Nanobody mutations at the surface of UPF0310 protein C4N9_14525

The binder covers a largely helical surface of UPF0310 protein C4N9_14525, from Pseudomonadota. An alanine-rich helix near the C terminus runs through the site, bordered by a second helical stretch, strands and loops. The binder is a 118-residue nanobody, numbered sequentially along its chain. All structures and binding outcomes here come from computational prediction, not measurement.

Target sequence: MSVRNWIAVASADHVAKGRQGGFMQVNHGKEAPLRRLRPGDVVAYYSPRQQMRGGEPRQAFTALGVVADGPIYRGEMGNGDTAHRRDVTWQATQDAPIRPLLAHLSFGGPHWGAPFRYGLFEITAEDMAVIADAMRPA

Starting nanobody: QVQLVESGGGLVQPGGSLRLSCAASGFTISGSTMNWYRQVPGQGLEWVTSIYLPDLKTYADSVKGRFTVSRDNPKSTVSLQMNSLKPEDTGVYYCMAIVRRRGITKHWGQGTQVTVSS

Modelled complex:
Amino acid sequence: MSVRNWIAVASADHVAKGRQGGFMQVNHGKEAPLRRLRPGDVVAYYSPRQQMRGGEPRQAFTALGVVADGPIYRGEMGNGDTAHRRDVTWQATQDAPIRPLLAHLSFGGPHWGAPFRYGLFEITAEDMAVIADAMRPA
Amino acid sequence: QVQLVESGGGLVQPGGSLRLSCAASGFTISGSTMNWYRQVPGQGLEWVTSIYLPDLKTYADSVKGRFTVSRDNPKSTVSLQMNSLKPEDTGVYYCMAIVRRRGITKHWGQGTQVTVSS
């Protein structure tokens, strides 16, 4: 029943597809991480890069939303592969670079990148408030 | 300069209700993240609820379904409606704003006491 706050990691181009489709994927479409989420949880996407392979650095929060009611389901990736998804009600936001925020985030120390390697990790409500404030629409 | 002033605290019996107000000045609350925290005896400072973006609200598990946060942008106030109050809700309630100007700053009010006791 608790509302939890999460950072999910994906390239900016994959986040854009999820925003257009009203869904999220994590960890290359795995199911297990998505089972940790509950309807009503808040998710901020962080994009280290514009594209999954190669591509320019992005290093920004690129989406903010609330996990919708409904099950985990399989969706097509467009190349014949499928991935597990949850629906998300994405908010109107602007991208927010992470570096100016690090001093205000509890995980923002010298090793701030470490939890991002998990692809989905929980954060405090206070940290999410900082991120959401930075992502306010212009 | 940013100011936050809480009001509406008091003594109430278990099961009762209170409505707290946070009056804000020196910034535009519609463009800020507004938060409620409480200092509960013996437990330290505890997050209660946040309202960010026009309509995104989150609540601590201990208050979900009993508390409702809202804001009135023309009046520059944030309110916390507290229903079905329990003795465990006793504490000093603080309003906190995250304000973005040249940088990010956090601003706290002075607090308002809520006591839930028979």
């Amino acid at each position: 029943m608790s509302v939890r706050n999460w950072i999910a990691v994906a390239s900016a181009d994959h986040v854009a597809k999820g925003r257009q489709g009203g869904f999220m994927q994590v960890n290359h479409g795995k199911e297990a991480p998505l089972r940790r989420l509950r309807p009503g949880d808040v998710v901020a996407y962080y994009s280290p890069r514009q594209q999954m392979r190669g591509g320019e650095p992005r290093q920004a929060f690129t989406a903010l939303g609330v996990v919708a009611d409904g099950p985990i389901y399989r969706g097509e990736m467009g190349n014949g592969d499928t991935a597990h998804r949850r629906d998300v009600t994405w908010q109107a936001t602007q991208d927010a670079p992470i570096r100016p925020l690090l001093a205000h985030l509890s995980f923002g120390g010298p090793h701030w990148g470490a939890p991002f390697r998990y692809g989905l990790f929980e954060i405090t409500a206070e940290d999410m408030a900082v991120i959401a404030d930075a992502m306010r629409p212009a | 300069q940013v100011q936050l002033v809480e009001s509406g605290g008091g003594l109430v019996q278990p099961g009762g209700s209170l409505r707290l107000s946070c009056a804000a000045s020196g910034f535009t609350i519609s463009g800020s993240t507004m938060n409620w925290y409480r200092q509960v005896p013996g437990q330290g400072l505890e997050w209660v609820t946040s309202i960010y973006l026009p309509d995104l609200k989150t609540y601590a598990d201990s208050v979900k379904g009993r508390f409702t946060v809202s804001r009135d942008n023309p009046k520059s106030t944030v309110s916390l409606q507290m229903n079905s109050l329990k003795p465990e809700d006793t504490g000093v309630y603080y309003c906190m704003a995250i304000v973005r100007r040249r940088g990010i700053t956090k601003h706290w009010g002075q607090g308002t006491q809520v006591t839930v006791s028979s």

Each variant is built on the current lead, initially the starting nanobody, and compared with it. All mutations are in the binder.

Against the target, the Y52I/R100V variant is predicted to perform far worse than the current lead. In the lead, Y52 in CDR2 rests on target A129 and A132, while R100 in CDR3 touches target A134. Both replacements are shorter and may not reach as well, but the variant has no reliable pose in which to check.

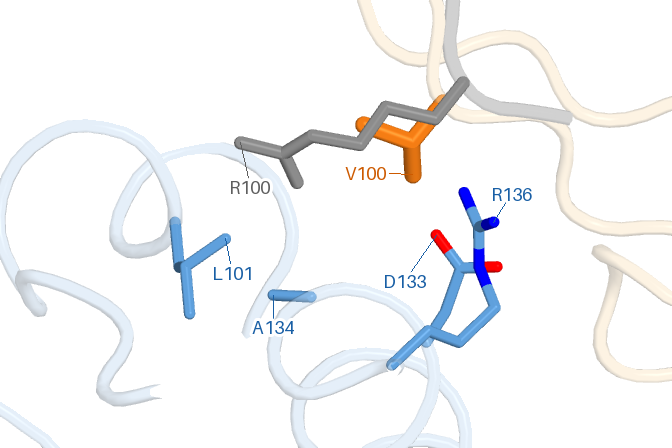
R100V overlaid on the earlier pose, with the old side chain gray, the new one orange, and target L101, D133, A134 and R136 blue. Dashes in these pictures mark polar contacts in a single prediction; the text goes by what most predictions agree on, which may be fewer bonds.

For the T33I/I104L variant, predicted affinity declines. T33 in CDR1 sits against target A129, and I104 in CDR3 against target H104. The new contacts are uncertain. Isoleucine adds bulk at position 33 and removes a hydroxyl, which may suit the helix poorly, though the two mutations are not separated here.

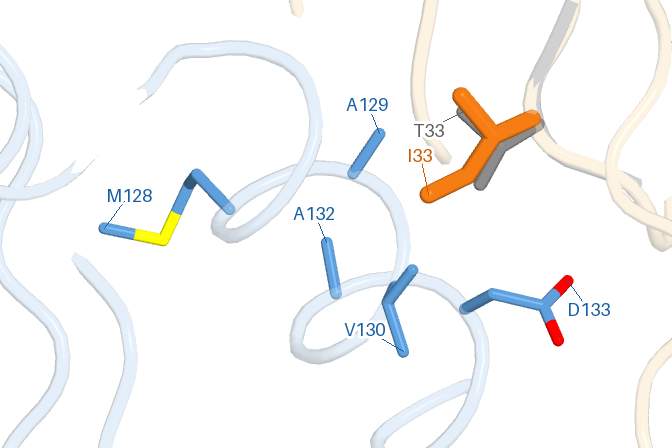
T33I overlaid on the earlier pose, near target A129, A132 and D133.

S32H is predicted to be unfavorable for binding. S32 in CDR1 only grazes target D133 and R136. Histidine could hydrogen bond to either, but no convincing pose emerges in this background, and the contacts do not explain the decline.

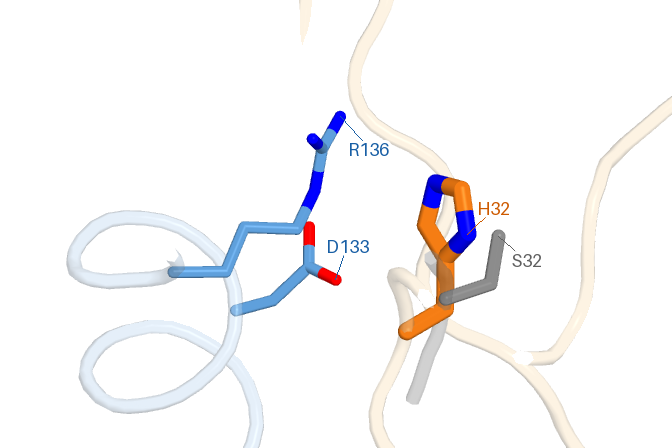
S32H beside target D133 and R136.

The modelled affinity conferred by Y52Q/I98L trails that of the current lead by a wide margin. Y52 covers target A129 and A132, and I98 in CDR3 lies across target A129, V130 and D133. The variant cannot be placed with confidence. Losing the ring or moving the branch point at position 98 could loosen the fit to the helix.

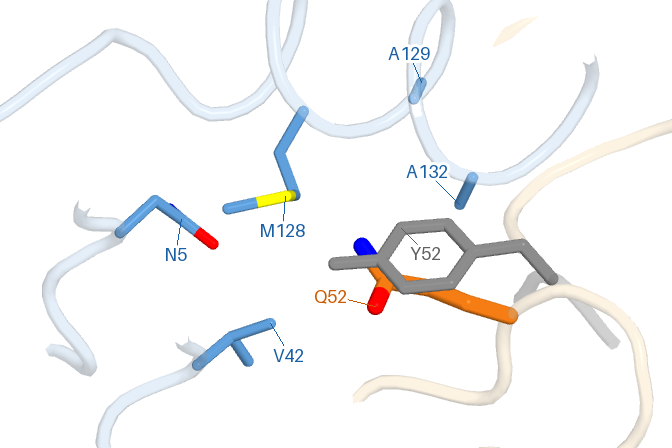
Y52Q near target M128, A129 and A132.

The binder carrying Y52S/K106I is expected to bind far less well than the current lead. Serine is probably too small to cover the two alanines under Y52, and isoleucine cannot form the salt bridge that K106 in CDR3 makes with target E126. With no dependable pose, the share of each is unknown.

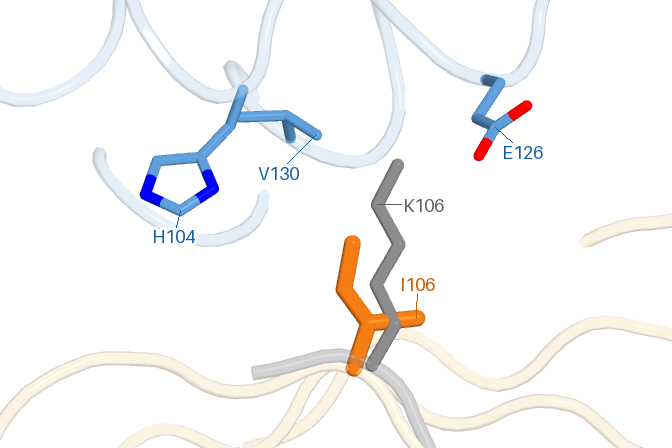
K106I overlaid on the earlier pose, near target H104, E126 and V130.

Against the target, the I98H/I104H variant performs far worse in prediction. The two CDR3 isoleucines pack against the target's main helix and its H104, respectively. The new arrangement is unresolved, but polar rings plausibly fit these spots less well than aliphatic side chains.

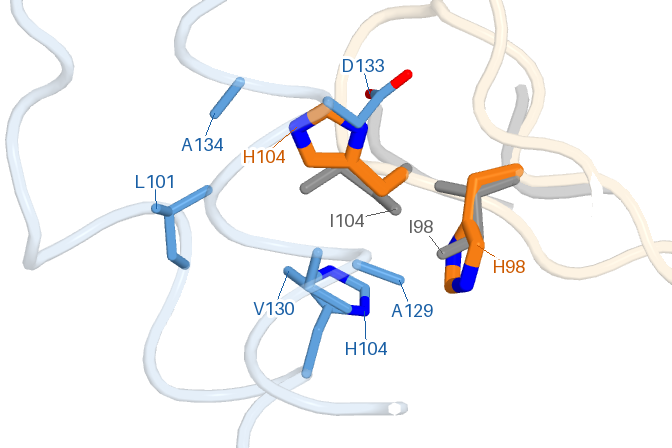
I98H/I104H overlaid on the earlier pose, near target L101, H104, V130 and D133.

For the Y59K/R100W variant, computed affinity falls sharply. Y59 in CDR2 only brushes target V3, and R100 leans on target A134. No trustworthy pose results. Tryptophan may be too bulky here, or Y59 may support the binder's own structure.

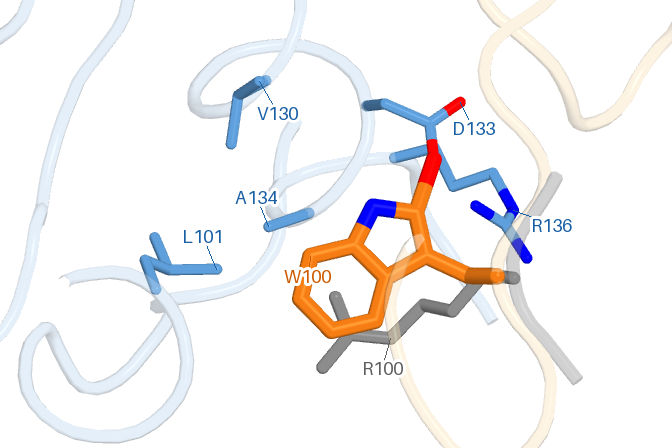
R100W near target L101, D133, A134 and R136.

G31V/Y59N is unfavorable for predicted binding. G31 in CDR1 hydrogen bonds through its backbone to target R136, while Y59 contributes little direct contact. The variant's placement is uncertain. Valine restricts the backbone more than glycine and could distort the loop.

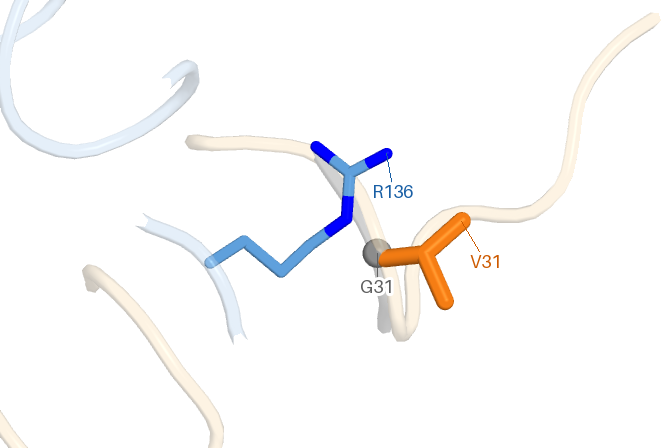
G31V beside target R136.

The predicted affinity conferred by T33S exceeds that of the current lead. T33 simply packs against target A129. Serine keeps that contact and adds hydrogen bonds to the backbone of target A129 and D133. Binder Y52 also gains a hydrogen bond to the backbone of target A125 and contact with M128. Dropping a methyl group probably lets the hydroxyl settle closer to the helix. T33S is carried forward as the current lead.

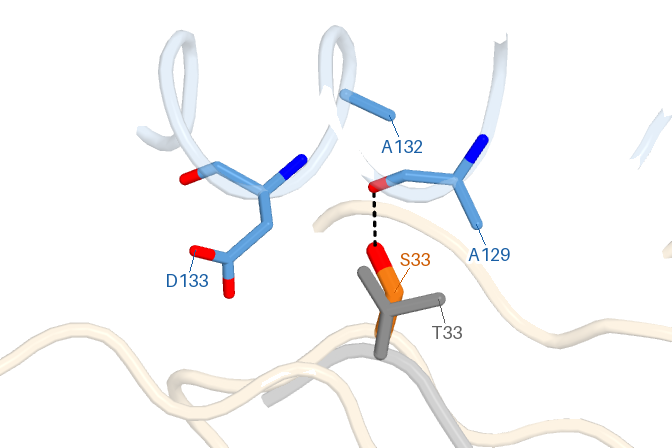
T33S against target A129, A132 and D133.

The binder carrying G31R/L53E is predicted to fall far short of the current lead. G31 now only skims target D133 and R136, while L53 in CDR2 packs against target Q91, T93 and R136. The model finds no firm pose. Glutamate puts a charge where leucine offers nonpolar packing, and the new arginine may crowd or repel target R136.

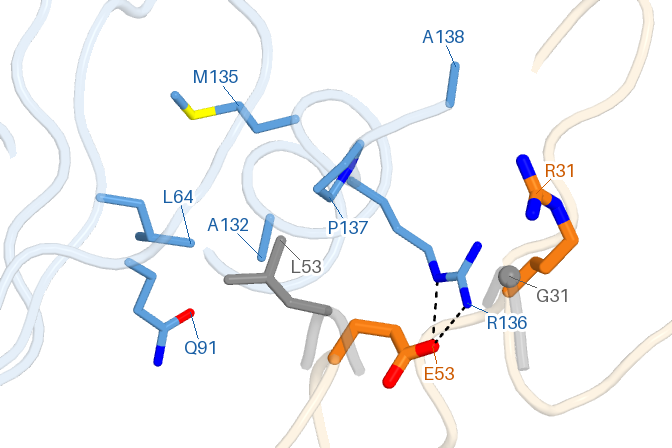
G31R/L53E near target L64, Q91, A132 and R136.

Against the target, the Y52I/I104L variant is expected to perform worse. I52 still touches target A129 and A132, but loses tyrosine's hydrogen bond to the A125 backbone and its contact with M128. Binder L104 keeps target H104 and gives up L101, while binder L53 trades target R136 for L64 and A132. The shorter reach at position 52 is a plausible cause, though it is not isolated.

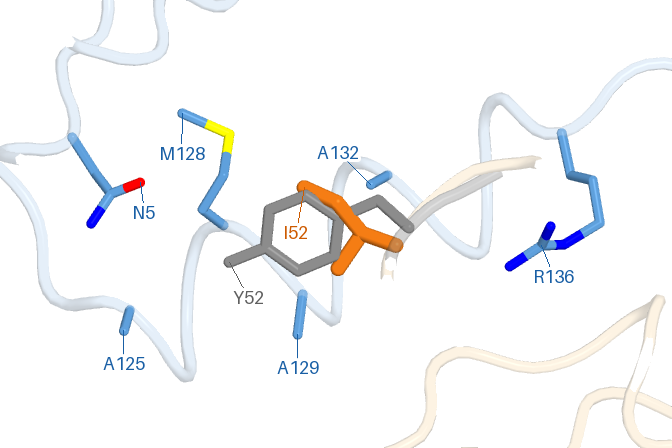
Y52I near target A125, M128, A129 and A132.

For the G31D/Y52N variant, modelled affinity drops steeply. Asparagine is unlikely to span target A125 to A132 as Y52 does, and aspartate adds a negative charge near target D133, where glycine makes little contact. Both explanations are tentative, since the pose is unreliable.

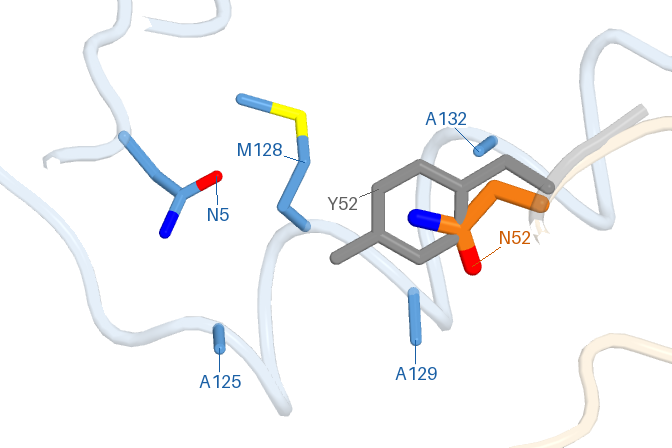
Y52N near target A125, M128, A129 and A132.

G31W/Y59V is predicted to be strongly unfavorable. G31 lies just within reach of target D133 and R136, and Y59 of target V3. The variant has no well-defined pose, and such light contacts do not account for so large a loss. The binder's loop shape may be affected.

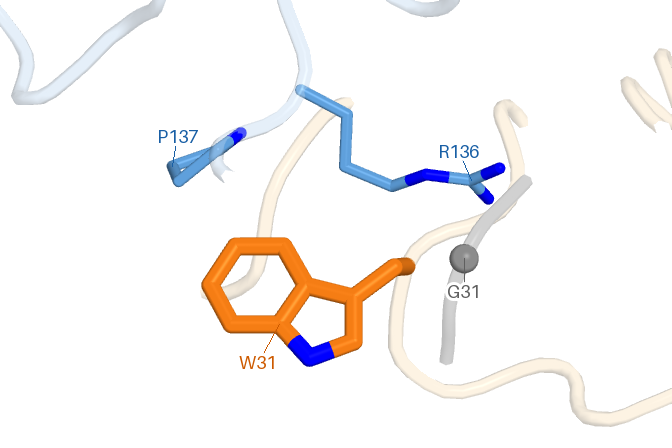
G31W beside target R136 and P137.

The computed affinity conferred by S32H/R100Y far exceeds that of the current lead. Where S32 only grazes target D133, H32 packs against and hydrogen bonds to both D133 and R136. Binder R100 touches target A134 but holds a positive charge close to R136. Tyrosine removes that charge, packs on target P100, L101, D133 and A134, and hydrogen bonds through its backbone to D133 and R136.

Binder S33 adds a backbone hydrogen bond to target D133 and L53 reaches target L64, while Y52 loses its hydrogen bond and K106 its packing on target E126. Since S32H alone is unfavorable in the starting nanobody, histidine may need S33, Y100 or both. The pair joins T33S in the current lead.

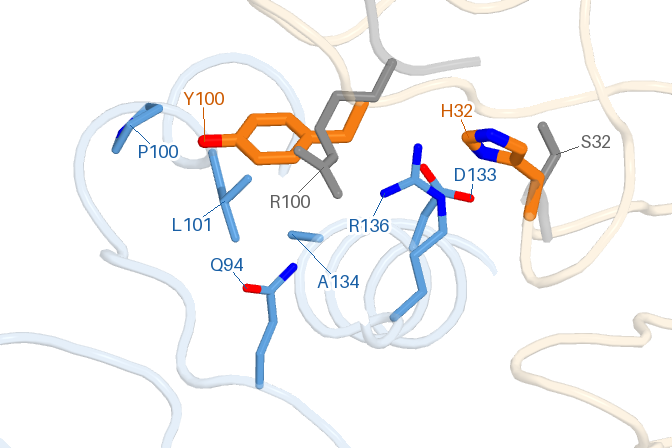
S32H/R100Y near target P100, L101, D133, A134 and R136.

The binder carrying L56I/I104L outperforms the current lead in predicted binding. I56 in CDR2 touches target V66 and Q91, just as leucine does. Binder L104 keeps target H104 and exchanges L101 for V130, and framework W47 gains contact with target E126. Meanwhile, the K106 salt bridge, the Y100 hydrogen bond to target R136 and the Y52 contact with target M128 disappear. Better nonpolar fit may outweigh these losses, but neither mutation can be credited alone, and I104L also occurs in two poorer variants. Both are carried forward.

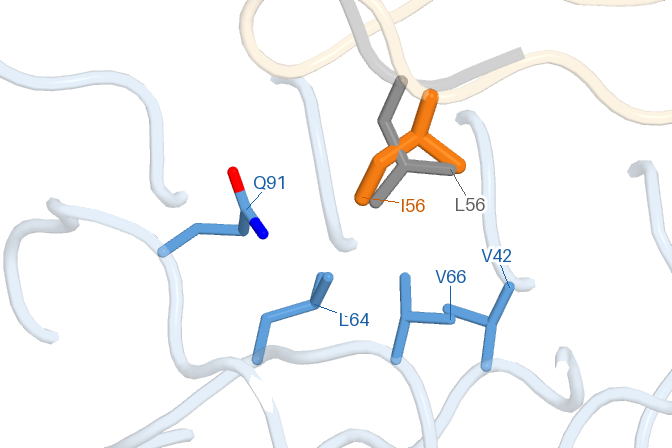
L56I near target V42, L64, V66 and Q91.

Against the target, the G31D/T58L variant is predicted to perform far worse. G31 remains at the edge of target D133 and R136, and T58 in CDR2 lightly touches target V3 and V42. The new contacts cannot be established. The added charge or the larger leucine could be responsible.

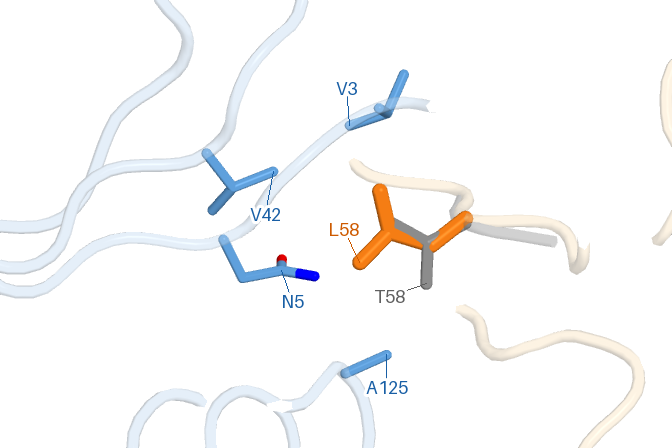
T58L near target V3, N5, V42 and A125.

For the G31D/V99I variant, predicted affinity declines markedly. Like the residues they replace, D31 only skims target D133 and R136, and I99 in CDR3 only skims D133. Binder H32 loses its hydrogen bond to target R136, S33 its bond to the D133 backbone, and L53 its contact with T93. Binder Y52 gains a hydrogen bond to target N5 and contact with M128, and P54 reaches target Q91, apparently without compensating. This suggests a disturbed CDR1 network, and the lead stays unchanged.

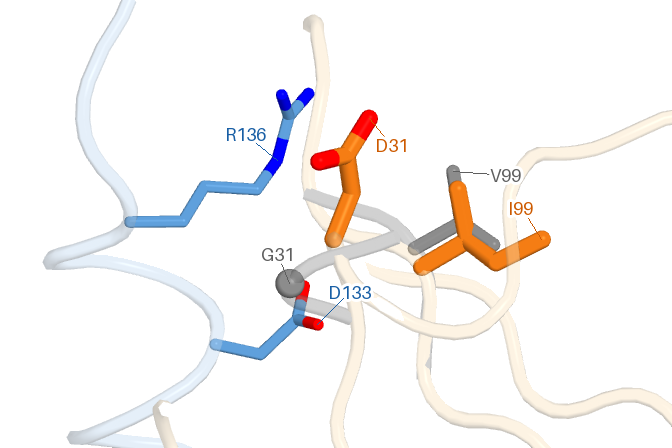
G31D/V99I beside target D133 and R136.

The best design overall is S32H/T33S/L56I/R100Y/I104L, with a confidently modelled interface and far better predicted binding than the starting nanobody.

Final nanobody: QVQLVESGGGLVQPGGSLRLSCAASGFTISGHSMNWYRQVPGQGLEWVTSIYLPDIKTYADSVKGRFTVSRDNPKSTVSLQMNSLKPEDTGVYYCMAIVYRRGLTKHWGQGTQVTVSS

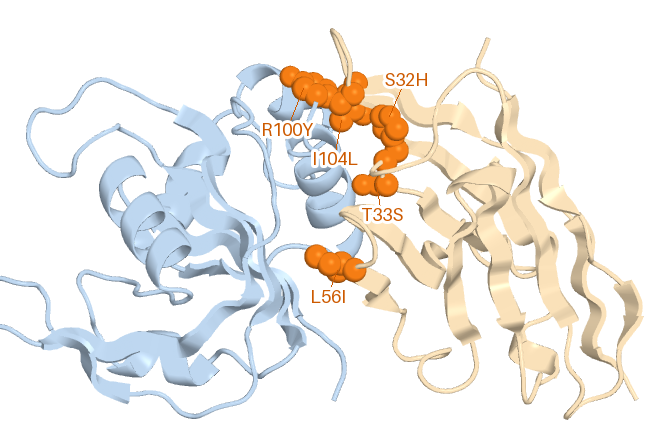
The final complex, with the target pale blue, the binder pale orange and the changed side chains as orange spheres.

The predictions favor a binder that fits closely along target A125 to A134 and hydrogen bonds around D133 and R136. Binder position 33 suits a small hydroxyl side chain, the only gain traced to a single mutation. With that serine present, histidine at 32 and tyrosine at 100 are favored together. Binder Y52 and I98 cover the helix, and aliphatic residues flank it: L53 against target L64 and T93, I56 against V66 and Q91, and L104 against H104 and V130. In the framework, Y37 and W47 pack against target E126, while D61 and K64 hydrogen bond to the target's N terminus. The K106 salt bridge appears dispensable.

The predictions disfavor replacing binder G31, Y52, Y59 or I98, adding charge at 53, and placing histidines at 98 and 104. All of these changes come in pairs, so the individual warnings remain inferences. Added size is no guarantee either: the variants with valine or tryptophan at 100 both fare far worse in prediction.